# Substitutions in a minibinder against ribonuclease D

The target was ribonuclease D from Bacteroidota, possibly a single domain of it.

Target sequence: MADLIKHSRLGFDTETKPAFKRGQTHKVALMQLSTMEVCYLFRLNKIGYPDELDEIICNPDIKKIGLSLRDDFAAIRKRSDKKPQNFIDLQSFVDEYDIDDNGLQRIYAILFGKKISKNQRLSNWEASVLSEAQKNYAAMDAWACLRIYNHLISNGSE

Starting binder sequence: EEEEEEEEIGGGMTRLKISKAMRKMEMDYDDIIKKFAPKVSKESAESLKEDIKEYAKENGLDYDDDDVEIIYLALKYRDKLRQ

Modelled complex:
């Protein structure tokens, strides 16, 4: 936690167990905060929503970079009286490329010429133990948001 | 490699190095993007995608339609940067 507060920008994402029945919903099970070098994975279904995490989410001096954040905000607001602050949603530039939901793979590949996997997207995020593949996938999703943002702001007005 | 690539900090928190997460998960389109960059302004979208598919077949690259679409979008994006 002390490591995270040293950064002015963090990559952000969440994971939720898929709903396979009409009307079924699940609470967010995993929240990720990533620096350029490390990702922190918080299993909300096991630890709840710790105050230390809420303080980062609501800290106006730390940018949180994500993609398609509307549902994420709804999930945070269920767990905290405080307002999430300083979030950047990358969705604004995806319109230029006609990218679908979870367009992170395409945005990343467009910018960097590499494809990251979607293979764990529909896995069980409420599993008692997350697999290596699930942890790697979740970390890459949060980190990729940060890398995309850093790339765009370095190239933004050419 | 004995550095803490992954560390459980508590019963529900994990710290994971990005270098560990990246090992398994990237397909690299760089060479094909470089090859087709000169053609992007000279061909229709359909013609360019057809050429990409044929190049992949000739070189034993197992690209599906999504790979071809991604490569095309990457080429278009890079071409826009030259405006």
């Amino acid at each position: 936690m002390a490591d995270l507060i040293k950064h002015s920008r963090l990559g952000f994402d969440t994971e939720t167990k898929p709903a396979f029945k009409r009307g079924q919903t699940h609470k967010v099970a995993l929240m990720q905060l990533s620096t350029m070098e490390v990702c922190y994975l918080f299993r909300l279904n096991k630890i709840g929503y710790p105050d230390e995490l809420d303080e980062i989410i609501c800290n106006p001096d730390i940018k949180k970079i994500g993609l398609s954040l509307r549902d994420d905000f709804a999930a945070i607001r269920k767990r905290s009286d405080k307002k999430p602050q300083n979030f950047i949603d990358l969705q604004s530039f995806v319109d230029e490329y006609d990218i679908d939901d979870n367009g992170l793979q395409r945005i990343y590949a467009i910018l960097f010429g590499k494809k990251i996997s979607k293979n764990q997207r529909l896995s069980n995020w409420e599993a008692s133990v997350l697999s290596e593949a699930q942890k790697n996938y979740a970390a890459m999703d949060a980190w990729a948001c940060l890398r995309i943002y850093n790339h765009l702001i370095s190239n933004g007005s050419e | 490699e004995e550095e803490e690539e992954e560390e459980e900090i508590g019963g529900g928190m994990t710290r994971l190095k990005i270098s560990k997460a990246m090992r398994k998960m990237e397909m690299d389109y760089d060479d094909i993007i470089k090859k087709f960059a000169p053609k992007v302004s000279k061909e229709s979208a359909e013609s360019l995608k057809e050429d990409i598919k044929e190049y992949a077949k000739e070189n034993g690259l197992d690209y599906d339609d999504d790979d071809v679409e991604i490569i095309y979008l990457a080429l278009k994006y890079r071409d826009k940067l030259r405006q």

All structures and binding outcomes here were predicted by computer, and none was measured.

Mutant 1. L16->I + K17->R + E26->Q left the modelled interface essentially unchanged, and the starting design remained the running best. On the binder's second strand, I16 kept the backbone hydrogen bond to target C39 and added packing against target L41 and A139. Binder R17, like the lysine, only grazed the target, while Q26 gave up a hydrogen bond to target Y108.

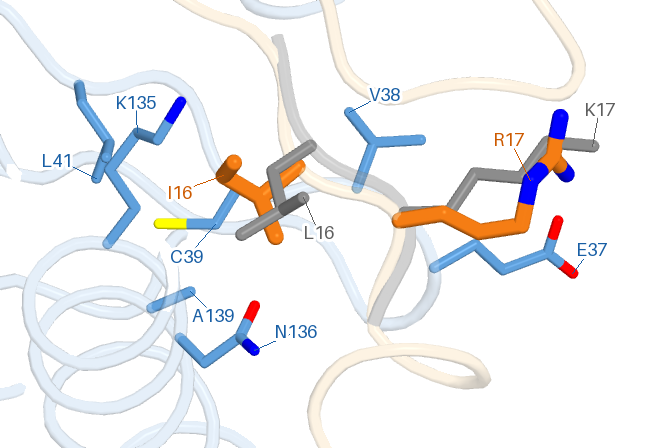
L16->I and K17->R near target V38, C39, L41 and K135, with old side chains gray, new ones orange and target residues blue. Throughout, dashed lines are the polar contacts of just the one model drawn; the discussion ignores those that don't recur across predictions.

Mutant 2. M13->I + M27->H + D30->L + I70->Q produced a predicted gain and became the running best. Binder I13 preserved the hydrophobic contact with target F42 and I47, H27 added packing on target K115, and L30 settled against target G113 with a backbone hydrogen bond. In the fourth helix, Q70 traded target K115 for Q105 while keeping R106 and A109. An amide may suit those largely polar neighbours, although no substitution could be credited alone.

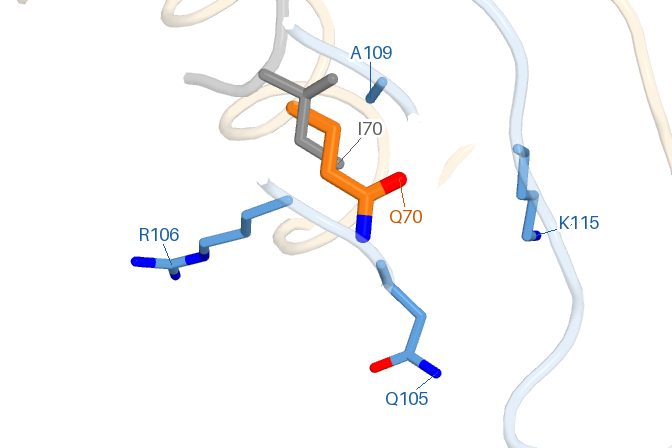
I70->Q beside target Q105, R106, A109 and K115.

Mutant 3. With A21->V + M22->R + D28->S, the modelled interface improved, and this became the running best. In the binder's first helix, V21 reached target A139 as well as N136 and M140, perhaps filling space that alanine had left. Binder R22 still lay against target W143, but brought positive charge near target K114 and R147. Binder S28 remained peripheral. Closer packing may have outweighed the repulsion.

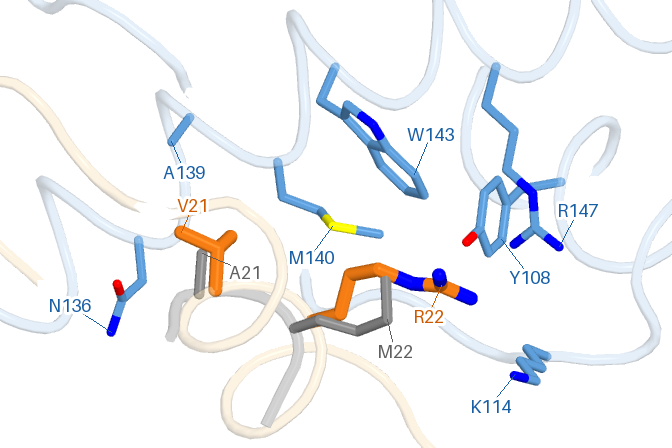
A21->V and M22->R among target K114, N136, A139, M140, W143 and R147.

Mutant 4. L16->F + D67->G + Q70->V gave a large predicted loss and was discarded. Binder F16 no longer packed on target L41, G67 forfeited the salt bridge to target K115, and V70 scarcely reached target R106 and A109. The second strand and fourth helix thus shed contacts together, leaving the cause unresolved.

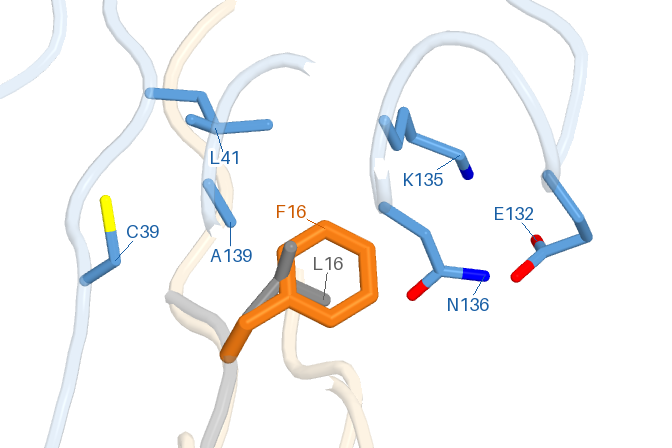
L16->F near target C39, L41 and K135.

Mutant 5. I18->M + R22->Q + H27->M brought no appreciable predicted change, so mutant 3 stayed the running best. Flexible binder M18 extended its packing to target C39, A139 and M140. Binder Q22 kept target W143 without the nearby like charges, and M27 retained the backbone bond to target K115. These apparent advantages may have been offset as binder V21, K24 and M25 lost contacts.

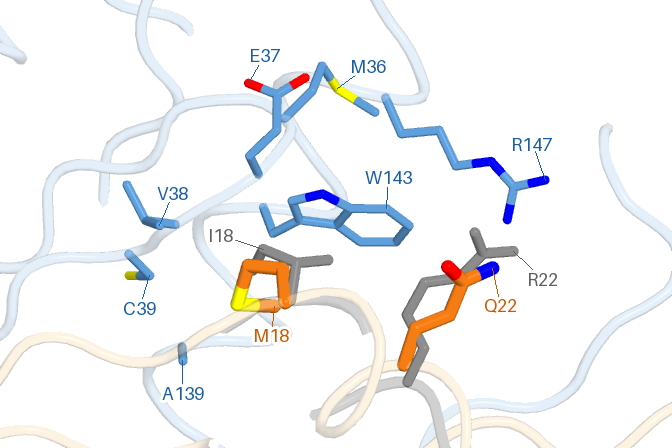
I18->M and R22->Q near target V38, C39, A139, W143 and R147.

Mutant 6. The modelled interface deteriorated sharply with S28->E + A74->V + Y77->G. Binder E28 formed a salt bridge with target K114, and V74 packed on target A109 and I110. However, glycine removed the ring that had covered target I110 and L111, and binder D66 lost both its salt bridges. Uncovering that hydrophobic patch plausibly cost more than the new contacts supplied.

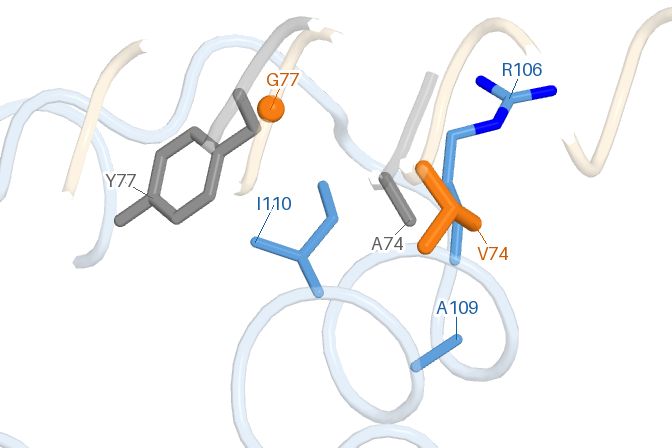
Y77->G and A74->V near target R106, A109 and I110, with the old binder superimposed on the new pose.

Mutant 7. G11->I + I18->F + R22->M + Y77->F resulted in a predicted loss. Binder F18 lost target V38, M22 moved from target W143 to A139, and neighbouring V21 lost target A139 and M140. Binder I11 stayed marginal, whereas F77 kept the tyrosine's packing and added target I99. The contacts therefore pointed more toward a disturbed first helix than toward the missing hydroxyl.

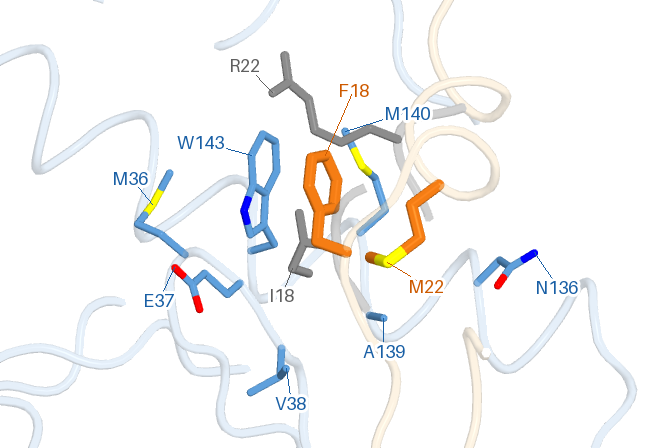
I18->F and R22->M near target V38, A139, M140 and W143.

Mutant 8. For Y29->L + D67->L + E69->L + Q70->K, the predicted loss was large. Binder L29 kept its backbone bond to target G113 but no longer reached K115, which also lost its salt bridge to binder position 67. Neither binder L67 nor L69 made a lasting contact. Binder K70 put positive charge beside target R106, probably a poor match for this basic surface.

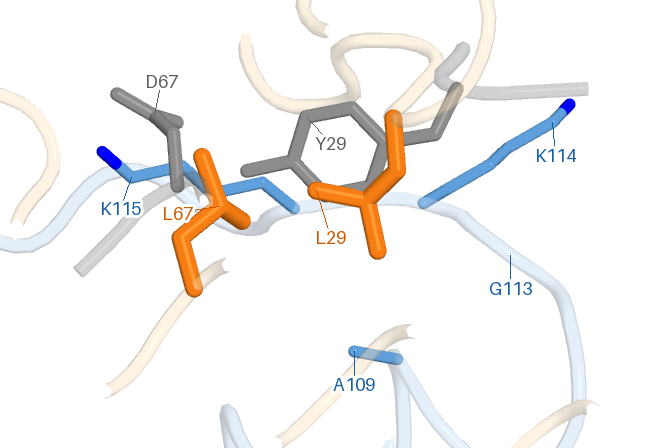
Y29->L and D67->L near target G113, K114 and K115.

Mutant 9. I9->M + L16->G + K17->A + M25->E made the modelled interface deteriorate, and the binder shifted position. Binder M9, G16 and E25 all lacked stable contacts, losing target Y40, C39 and the surface around M140, respectively. Binder A17 replaced G12 as the backbone partner of target R43. Glycine favors strands poorly and may have let the pairing slip.

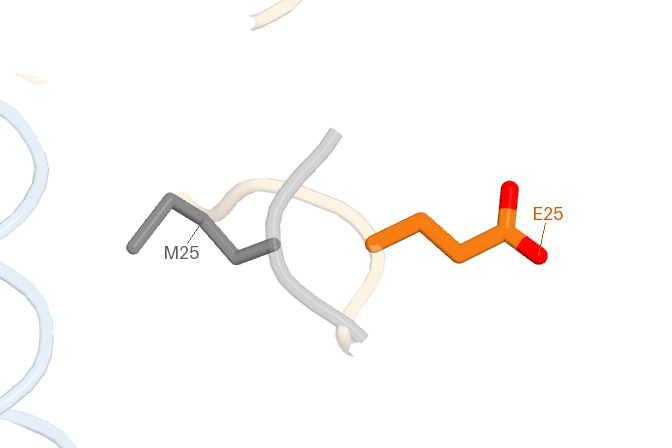
M25->E with the old binder superimposed on the new pose and no target residue close enough to draw.

Mutant 10. E6->P + L16->D + D67->A was about neutral in the prediction and was not carried forward. Binder P6 and A67 gave up salt bridges to target K135 and K115. Binder D16 lost the leucine's packing but kept the backbone bond to target C39. Both bridges therefore appeared dispensable here, and the backbone at position 16 seemed more important than its side-chain packing.

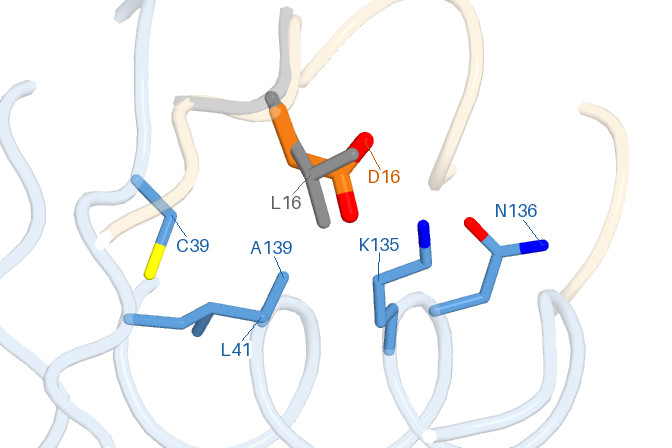
L16->D near target C39, L41 and K135.

Mutant 11. A large predicted loss followed Y29->M + L30->I + L73->F. Binder M29 and I30 touched the same target residues as before, and F73 added target R106 to I110. Elsewhere, binder D66 lost its bridge to target R106, Q70 lost target A109, and Y77 lost target L111. The bulkier ring may have displaced the fourth helix, though the second-helix substitutions could also have contributed.

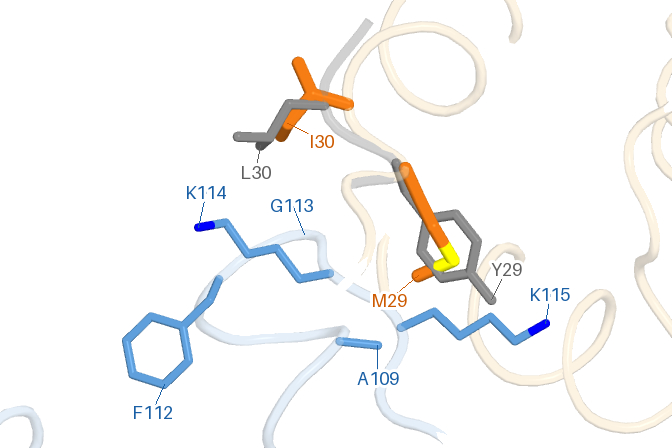
Y29->M and L30->I near target G113, K114 and K115.

Mutant 12. Under I13->V + I18->F + Y77->L + K80->F, the modelled interface deteriorated markedly. The shorter binder V13 lost target I47, and L77 lost target L111. Binder F18 spread onto target C39, A139 and M140, while F80 found target Y97. These additions apparently could not make up for reduced coverage of two hydrophobic patches.

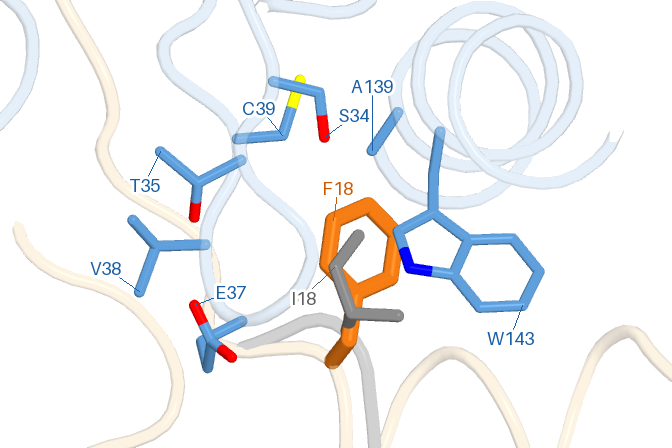
I18->F among target V38, C39, A139 and W143.

Mutant 13. I13->D + L16->I + M25->L + Y29->H led to a large predicted loss. Binder D13 placed a charge against target F42 and lost I47, while G12 lost its backbone bond to target R43. Binder L25 lost target S117 and Y137, and H29 stopped packing on target G113. Since I16 had been tolerated in mutant 1, the other substitutions were likelier causes.

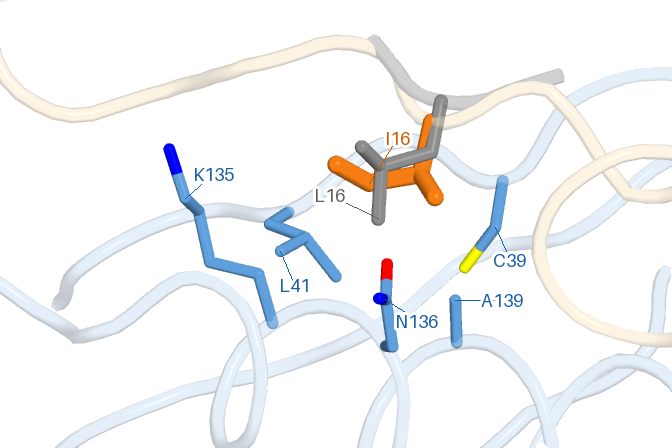
L16->I near target C39, L41, K135 and A139.

Mutant 14. D67->E + A74->V + K80->E registered a predicted loss. Binder E67 preserved the bridge to target K115, V74 packed on target A109 and I110, and E80 made no persistent contact. Binder L30 and I33 came away from target G113, and Y77 from target L111. The larger side chain at 74 may have nudged the helices, but the direct contacts did not explain the result.

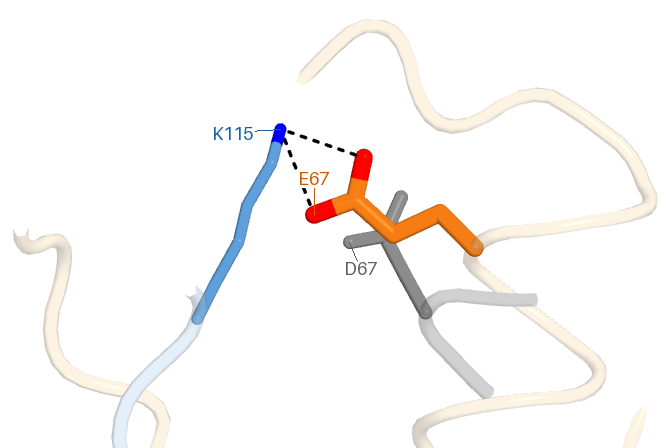
D67->E beside target K115.

Mutant 15. The modelled interface deteriorated greatly with I18->F + V21->W + D67->Y + K80->I. Binder F18 gained target C39 and A139, but W21 kept only target N136, losing A139 and M140. Binder Y67 lay against target K115 without a salt bridge, and I80 had no stable partner. Two large rings on the same face of the first helix may have crowded each other.

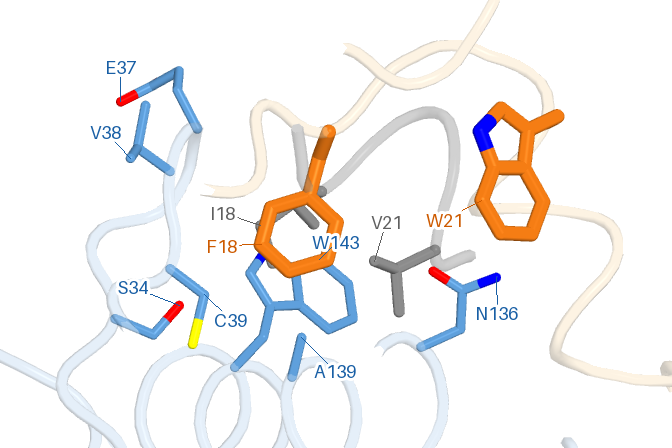
I18->F and V21->W near target V38, N136, A139 and W143.

Mutant 16. T14->M + K20->Y + V21->H + R22->W held the modelled interface about level, leaving the running best in place. Binder M14 kept its backbone bond to target L41 and added packing on K135. Binder Y20 lost the bridge to target E132, and H21 lost the valine's packing. Binder W22 covered target M140 and W143 without charge repulsion, possibly compensating.

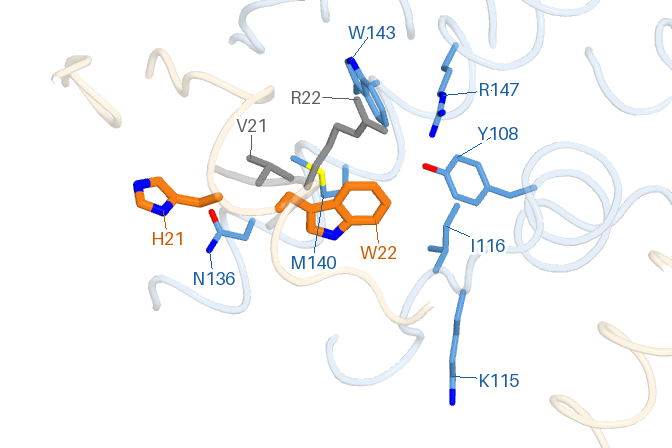
R22->W and V21->H near target N136, M140, W143 and R147.

Mutant 17. I18->T + K20->E + S28->G + L73->F incurred a large predicted loss. Binder T18 hydrogen-bonded to the backbone of target M36 and E37 and retained its packing. Binder E20 lost the bridge to target E132, and G28 remained marginal. Binder F73 again touched target R106 and I110, as in mutant 11. That recurrence cast suspicion on the ring, although the contacts offered no clear explanation.

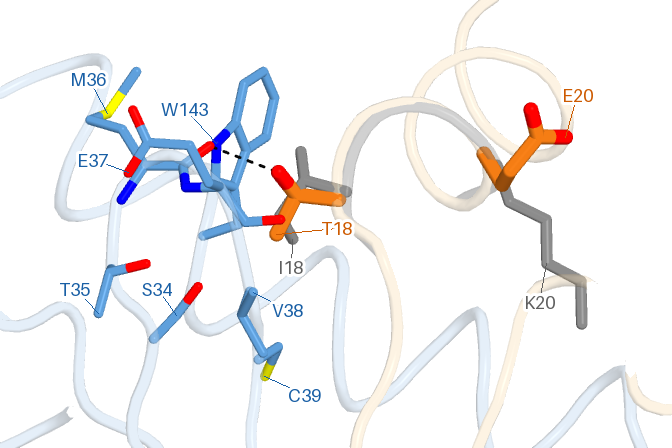
I18->T and K20->E near target M36, E37, V38 and W143.

Mutant 18. K17->R + K24->Q + M25->E + E69->H yielded neither a clear predicted gain nor a loss. Binder R17 remained peripheral, Q24 kept target N136, and H69 packed on target R106. Binder E25 lost target S117 and Y137 but retained N136 and M140. This tolerance suggested that the same substitution alone had not caused the shift in mutant 9.

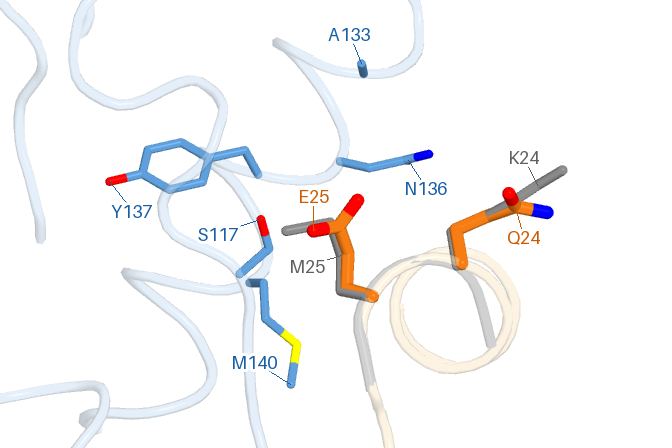
M25->E and K24->Q near target S117, N136, Y137 and M140.

Mutant 3 was the best design overall, with a large predicted gain over the start and a confidently modelled interface. It carried M13->I + A21->V + M22->R + M27->H + D28->S + D30->L + I70->Q.

Final binder sequence: EEEEEEEEIGGGITRLKISKVRRKMEHSYLDIIKKFAPKVSKESAESLKEDIKEYAKENGLDYDDDDVEQIYLALKYRDKLRQ

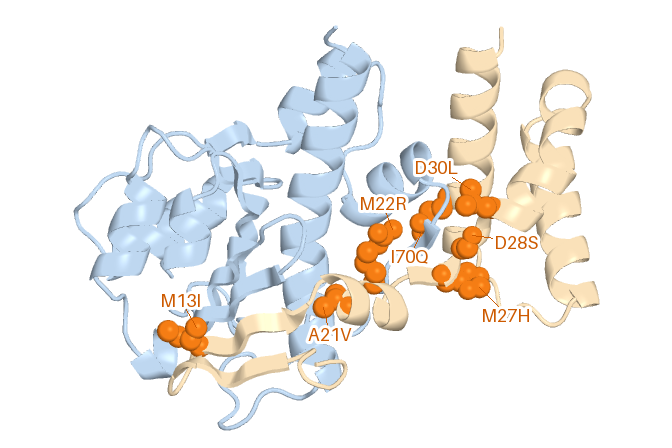
The whole final complex, with the target pale blue, the binder pale orange and side chains that differ from the start as orange spheres.

The predictions favored a binder whose backbone at positions 12, 14, 16 and 18 paired with target R43, L41, C39 and E37, and at 27 and 29 with target K115 and G113. Among binder side chains, they favored a hydrophobic residue at 13 long enough to reach target I47, isoleucine or methionine at 18 against target V38 and W143, and tyrosine at 29 along target K115. The fourth helix fared best with glutamine at 70 beside target R106, leucine at 73 on target I110, and tyrosine at 77 covering target I110 and L111. Binder positions 17, 22 and 25 accepted alternatives, and the salt bridges from 6, 20 and 67 could be lost with little predicted change.

Because substitutions always came in groups, the warnings are inferences. The predictions disfavored glycine at binder position 16, phenylalanine at 18 or 73, valine at 74, lysine at 70, and shorter side chains at 13 or 77. Added contacts repeatedly failed to improve the modelled interface when existing packing was lost elsewhere.